The target is a response regulatory domain-containing protein from Candidatus Omnitrophota, possibly a single domain of it: MMPMMDQEEGGGSKIKSILIIDDEKDILDSLSGYLERNGYDVEAADNGAEGLRLVRDRRPDLVILDLMLPDIDGSDIAARLLEDPLTSRIPIIFLTSIVRKSEQLKPRRVTKRCVVAKPCSPAEILGRVRSIIGPPRVS

The starting design is a 91-residue minibinder: SEEKAVKMLKQLIRALSKTKDKELRMIFNEIFALGFAQYAKKNLKKALKFIKENVKKLSKEQKKELIKTLERVLKGKLSEKEVKEIIKAVQ

Predicted structure:
């Protein structure tokens, strides 16, 4: 079945895409690289204004959003995405440093939104990504 | 740091006052309550002053939603007396 999968992938399969919005370069670099190596199409924004532009232009399958950004409150970005019908269905993983790992919220299976406490490993984020949007390729 | 935590808690109060989507408000309530619990454990007096000053921007209904979340999240993390003080400060 490999030749058919390659053919379908080239002819109709889409790679699931992720936008990361976080002003911390080390986090952007490590998460982007890790998720890309695991097959996702990843873009990064280091500020809220660029993040909003990319969400609208690219309509990613998932947004990873830091609540602390230099220009726009991350909470306002989330609200704007949910209020716009073009982006309201996009799942969001919130990153925050004010919630301790021992106390972070457990995701519900069907929730489009979850919270991950910083510091977070790329593997932890990948697990959440797979849980919310599935593997990188649309079967 | 305490400064970053206070800044984030203030952002979340602003978000609670203006976010129309109920699901998103519930998420922000929970993040606020978890972050506030840590702040209150370190210094209850500062936390009480903070929440009393900042919840003035919330409507009666928004305060009710926050209180419900605080009661649930703070149980087992703070004493019953401390939880009652916090709830009174929100009201």
């Amino acid at each position: 079945m490999m030749p058919m999968m390659d053919q379908e992938e080239g002819g109709g399969s889409k790679i699931k895409s992720i936008l990361i919005i976080d002003d911390e370069k080390d986090i952007l670099d490590s998460l982007s690289g890790y998720l890309e190596r695991n097959g996702y199409d990843v873009e990064a924004a280091d500020n809220g204004a660029e993040g909003l532009r990319l969400v609208r232009d690219r309509r990613p399958d998932l947004v990873i959003l830091d609540l602390m950004l230099p220009d726009i409150d991350g909470s306002d970005i989330a609200a704007r995405l949910l209020e716009d019908p073009l982006t309201s269905r996009i799942p969001i993983i919130f990153l925050t440093s004010i919630v301790r790992k021992s106390e972070q919220l457990k995701p519900r299976r069907v929730t489009k939104r979850c919270v991950v406490a910083k510091p977070c490993s790329p593997a932890e984020i990948l697990g959440r990504v797979r849980s919310i949007i599935g593997p990188p390729r649309v079967s | 740091s305490e400064e970053k935590a206070v800044k984030m808690l203030k952002q979340l109060i602003r978000a609670l006052s203006k976010t129309k989507d109920k699901e998103l408000r519930m998420i922000f309530n929970e993040i606020f309550a978890l972050g506030f619990a840590q702040y209150a454990k370190k210094n209850l007096k500062k936390a009480l002053k903070f929440i009393k000053e900042n919840v003035k921007k919330l409507s009666k209904e928004q305060k009710k939603e926050l209180i419900k979340t605080l009661e649930r999240v703070l149980k087992g993390k703070l004493s019953e007396k401390e939880v009652k003080e916090i709830i009174k400060a929100v009201q």

The binder meets the site mainly through its first two helices. Helix 1 lies against target Leu67, Met68 and Ile98 and forms salt bridges with target Asp73 and Asp76. Helix 2 covers a hydrophobic surface that includes target Leu82, Phe94, Val99 and Val115, bordered by the charges of Arg100, Glu103 and Arg113. All structures are predicted, and every outcome reflects a computed interface score that no experiment has confirmed. Mutations are always in the binder, and each design is built on and compared with the running best, initially the starting design.

Lys7Arg + Ala15Val is inferior by the score. In helix 1, Arg7 only grazes target Met68 and Leu69, while Val15 presses on target Ser75, which the alanine hardly reached. Binder Gln11 gains a hydrogen bond to target Asp73 but loses those to Gly74 and Ser75. The valine may crowd this polar patch, though the two mutations cannot be separated.

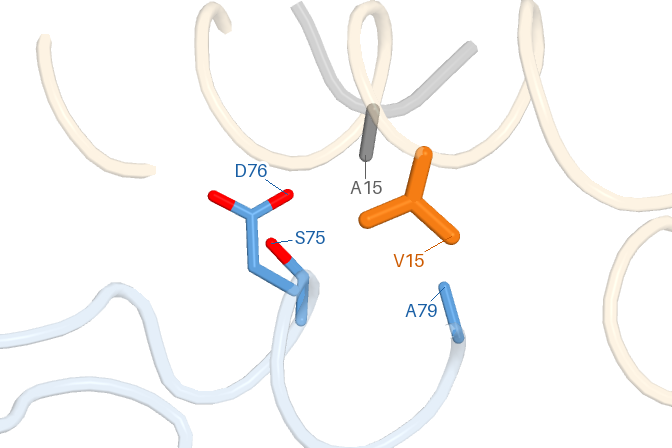
Ala15Val beside target Ser75, Asp76 and Ala79, with the old side chain in gray, the new one in orange and target residues in blue. The close-ups each come from a single predicted structure, whose polar contacts are dashed; the text goes by what most predictions agree on, which may be fewer bonds.

Gln11Met + Glu30Gln brings a predicted gain and becomes the running best. In helix 1, Met11 gives up the glutamine's hydrogen bonds to target Leu67, Gly74 and Ser75 and rests against Leu67 and Asp73. In helix 2, Gln30 touches target Leu105 as the glutamate did. Both mutations make the side chain beside a target leucine less polar, which may lower the cost of shedding water, but neither can be credited alone.

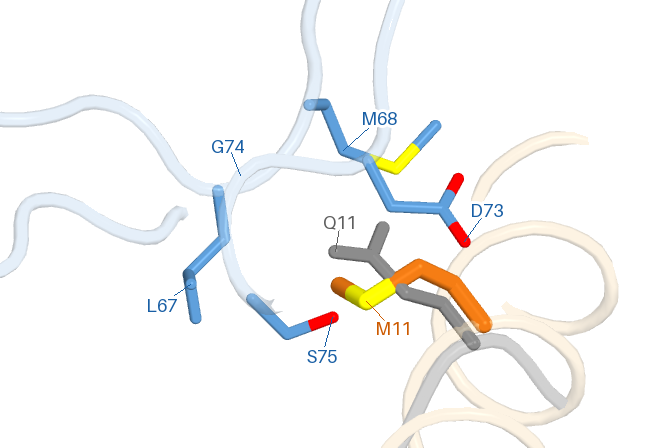
Gln11Met with target Leu67, Met68, Asp73, Gly74 and Ser75.

Lys4Gln + Met11Ser produces a large predicted loss. Position 4, early in helix 1, goes from no stable contact to a glancing one with target Met68. Ser11 hydrogen-bonds to target Asp73 but no longer covers Leu67. The lost packing is the likelier cause, since a short polar side chain cannot fill a methionine's space.

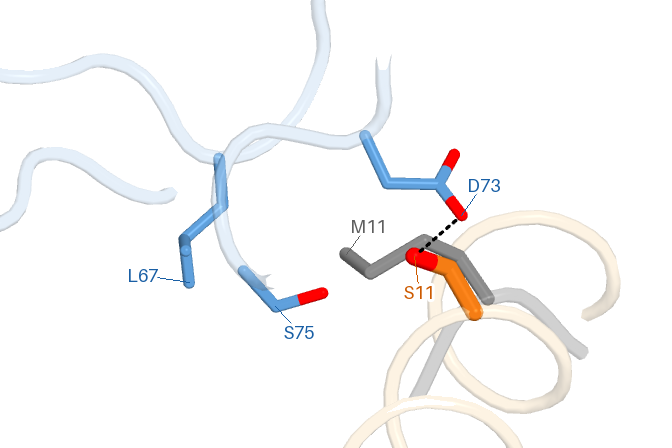
Met11Ser with target Leu67, Asp73 and Ser75.

Ala5Gln is inferior by the score. The alanine in helix 1 brushes target Ile98, whereas the glutamine finds no lasting partner. Farther away, binder Glu23 loses target Thr111 and binder Leu24 loses target Ala79. The binder may shift slightly, but the local contacts do not explain the result.

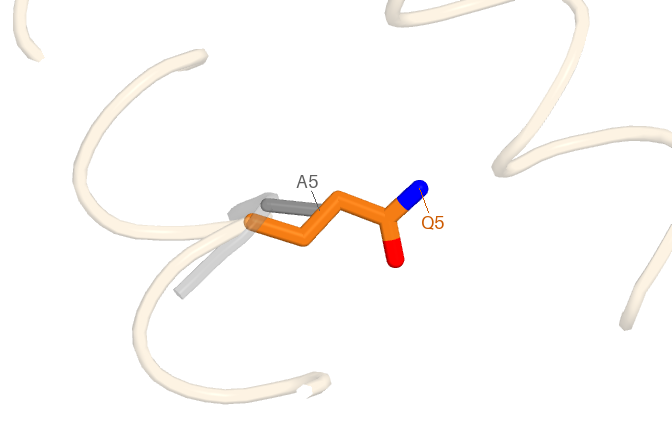
Ala5Gln, with no target residue near enough to be drawn.

With Lys7Tyr, the result is a predicted loss. The lysine already lies against target Met68 in the running best, and the aromatic ring adds no new partner. Binder Glu23 parts from target Thr111, and the salt bridge from binder Lys77 to target Glu103 disappears. Why these distant contacts respond is unclear.

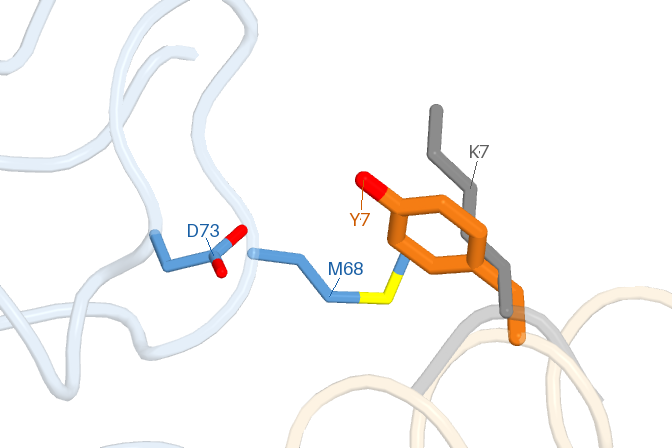
Lys7Tyr near target Met68 and Asp73.

Met8Glu is superior by the score and is carried forward. The methionine in helix 1 packs against target Leu67, Met68 and Ile98. Glutamate keeps the latter two and hydrogen-bonds to target Thr96 and the backbone of Ser97, while binder Ile31 gains contact with target Ile98 and Val99. A patch that looks hydrophobic thus offers polar partners, and the carboxylate appears to anchor the helix to them.

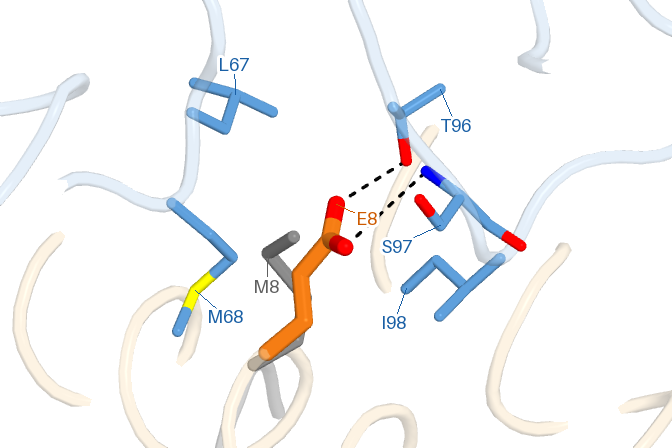
Met8Glu with target Leu67, Met68, Thr96, Ser97 and Ile98.

Glu8Phe + Asp21Pro is far inferior by the score. Phe8 packs against target Leu67, Met68, Thr96 and Ile98 but cannot make the glutamate's hydrogen bonds, and binder Ile31 loses target Leu67 and Ile98. Pro21, in the loop between the helices, keeps the contact with target Leu82. The missing polar anchor is a plausible cause, although proline may also constrain the loop.

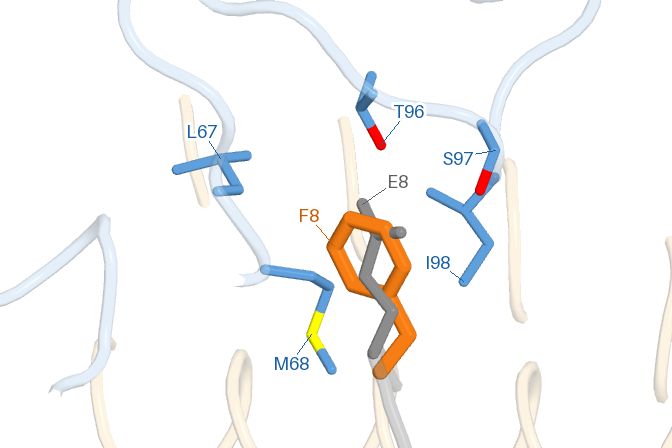
Glu8Phe with target Leu67, Met68, Thr96, Ser97 and Ile98.

Glu8Gln gives a large predicted loss. Glutamine still touches target Met68 and Ile98 and hydrogen-bonds to Ser97, but the bonds to Thr96 and the Ser97 backbone are gone. Binder Glu23 also loses its links to target Arg108 and Thr111. Because the two side chains are nearly the same size, the result suggests that the carboxylate itself matters, with its charge and its two acceptor oxygens.

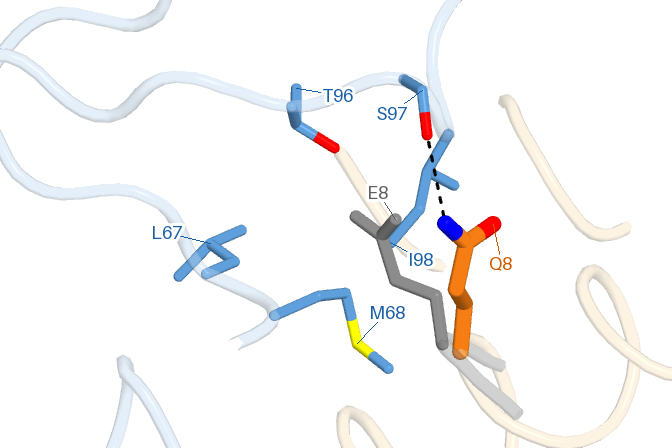
Glu8Gln with target Leu67, Met68, Thr96, Ser97 and Ile98.

Lys41Asp leaves the score essentially unchanged, and Lys41 stays. In helix 2, the lysine sits near the like charge of target Arg100. Aspartate removes that pairing but forms no stable contact of its own. The repulsion may simply be weak at the edge of the interface, where water can screen it.

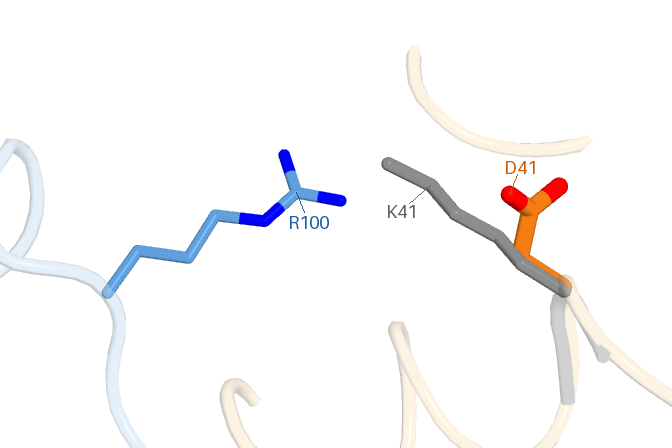
Lys41Asp near target Arg100.

For Glu8Asp, the predicted loss is large. Aspartate keeps the charge and the packing on target Met68 and Ile98, yet hydrogen-bonds to neither Thr96 nor Ser97. It is one methylene shorter and probably cannot reach them. Taken with the glutamine result, this implies that position 8 depends on charge and length together.

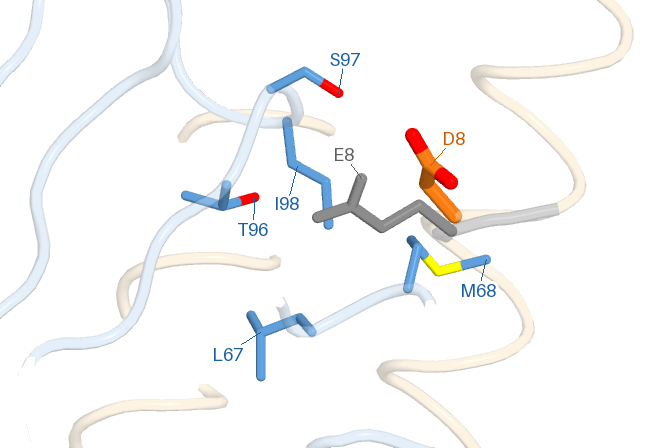
Glu8Asp with target Leu67, Met68, Thr96, Ser97 and Ile98.

Gln30Glu + Gln38Arg is inferior by the score. Both sit in helix 2. Glu30 leaves target Leu105 and only skims Arg108, while Arg38 keeps the glutamine's packing on target Arg100 but sets a positive charge against it. Either the lost packing or the repulsion could be responsible.

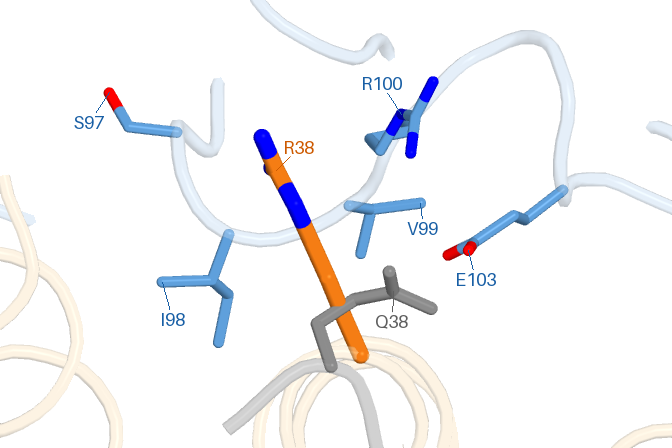
Gln38Arg with target Ser97, Ile98, Val99, Arg100 and Glu103.

A predicted loss follows from Glu23Val + Ile31Leu, both in helix 2. Val23 touches target Thr111 but forfeits the hydrogen bond to it and the salt bridges with Arg108 and Arg113. Ile31 nestles among target Leu67, Thr96, Ile98, Val99 and Val115, whereas Leu31 retains only Val115, and binder Glu8 loses its bond to the target Ser97 backbone. Isoleucine's branching seems to fit this hollow better, though the lost charge at position 23 may matter as much.

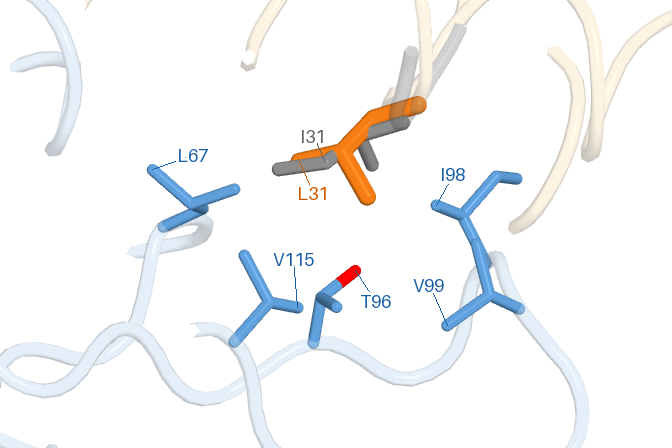
Ile31Leu with target Leu67, Thr96, Ile98, Val99 and Val115.

Glu8Asp + Ile27Leu is far inferior by the score. Asp8 again lacks the hydrogen bonds to target Thr96 and Ser97. In helix 2, Leu27 stays on target Phe94 and trades Arg113 for Val115. Glu8Asp alone suffices for a large loss, so little can be said of the leucine except that it does not compensate.

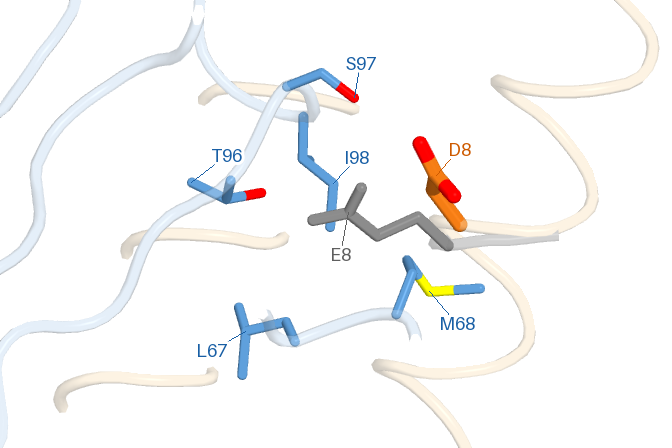
Glu8Asp with target Leu67, Met68, Thr96, Ser97 and Ile98.

Lys18Arg + Leu34Val yields a predicted loss. Arg18, in helix 1, keeps the salt bridge with target Asp76 and adds one with Asp73. The smaller Val34, in helix 2, still touches target Val99 and Glu103, but binder Ile31 loses target Val99, and binder Glu23 loses its polar links to target Arg108 and Thr111. Valine may seat the helix less snugly; in any case, the added salt bridge does not make the pair favorable.

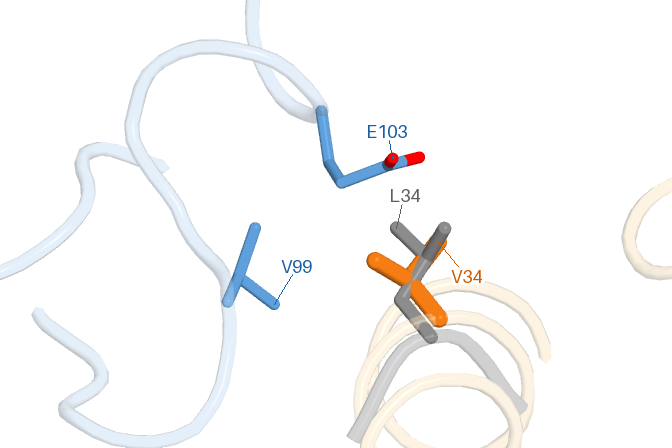
Leu34Val with target Val99 and Glu103.

Glu23Val + Leu24Ile is inferior by the score. Val23 again gives up the salt bridges with target Arg108 and Arg113 and the hydrogen bond to Thr111. Next to it in helix 2, Ile24 holds target Leu82 and Phe94 but misses Ala78. Both designs with Val23 lose ground, which points to the value of the glutamate, although neither isolates it.

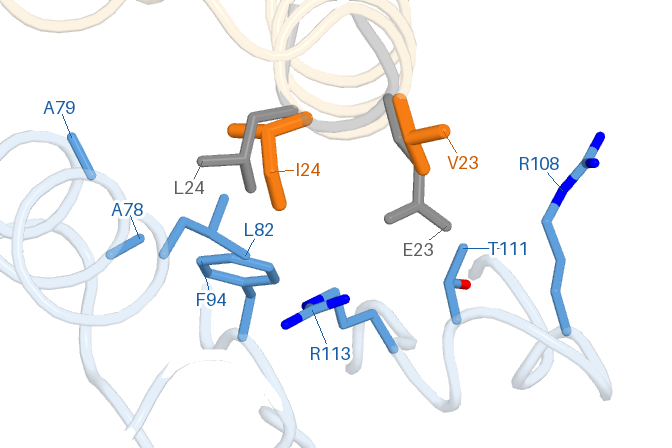
Leu24Ile + Glu23Val with target Ala78, Ala79, Leu82, Phe94, Arg108, Thr111 and Arg113.

Ala5Val makes no appreciable difference to the score and is not kept. Valine packs against target Ile98 more fully than alanine, while binder Glu8 loses its packing on target Thr96. The two small effects may cancel.

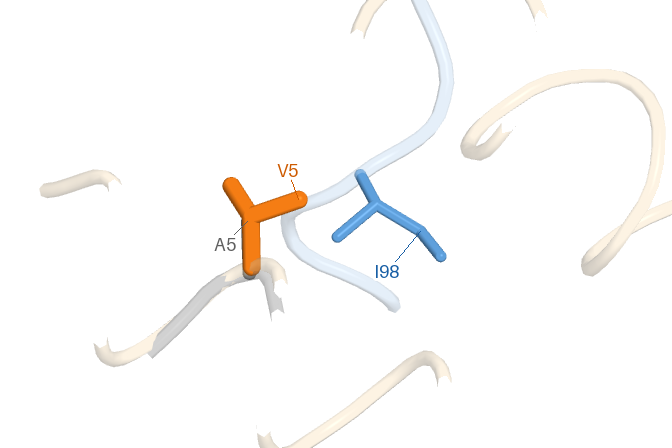
Ala5Val beside target Ile98.

The best design overall carries Met8Glu + Gln11Met + Glu30Gln. It is far superior to the starting design by the score, and its interface is predicted with confidence.

Its sequence is: SEEKAVKELKMLIRALSKTKDKELRMIFNQIFALGFAQYAKKNLKKALKFIKENVKKLSKEQKKELIKTLERVLKGKLSEKEVKEIIKAVQ

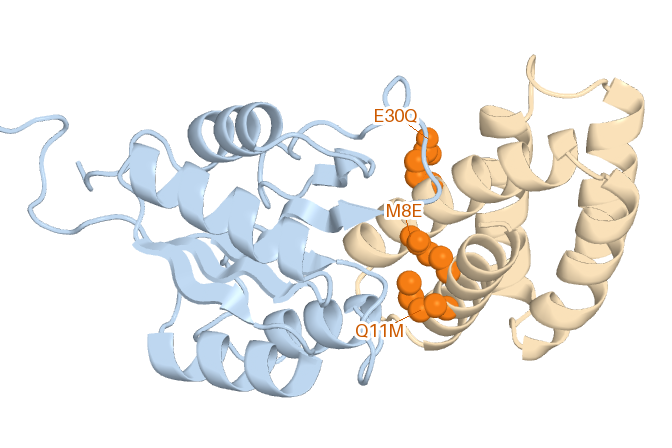
The final complex, with the target in pale blue, the binder in pale orange and the side chains that differ from the start as orange spheres.

For this target, the predictions favor a hydrophobic core held by well-placed polar groups. The clearest preference is for glutamate at binder position 8, reaching target Thr96 and the Ser97 backbone; methionine does less well, and glutamine and aspartate far less. In the modelled core, binder Met11 covers target Leu67 and Met68, binder Leu24, Ile27 and Phe28 surround target Phe94, and binder Ile31 and Leu34 meet the surface around target Val99. The evidence for particular side chains here comes from paired mutations, but it favors a long nonpolar residue at 11 and keeping the size and branching at 24, 31 and 34.

Around the core, the favored design matches the target's charges, with binder Glu23 facing target Arg108 and Arg113, and binder Arg14 and Lys18 facing target Asp73 and Asp76. Neutral glutamines at 30 and 38 lie against target Leu105 and Arg100. The predictions argue against altering Glu8, shrinking core side chains, removing the acid at 23 or setting a positive charge at 38, and they show no benefit from the larger side chains tried at 5, 7 and 15.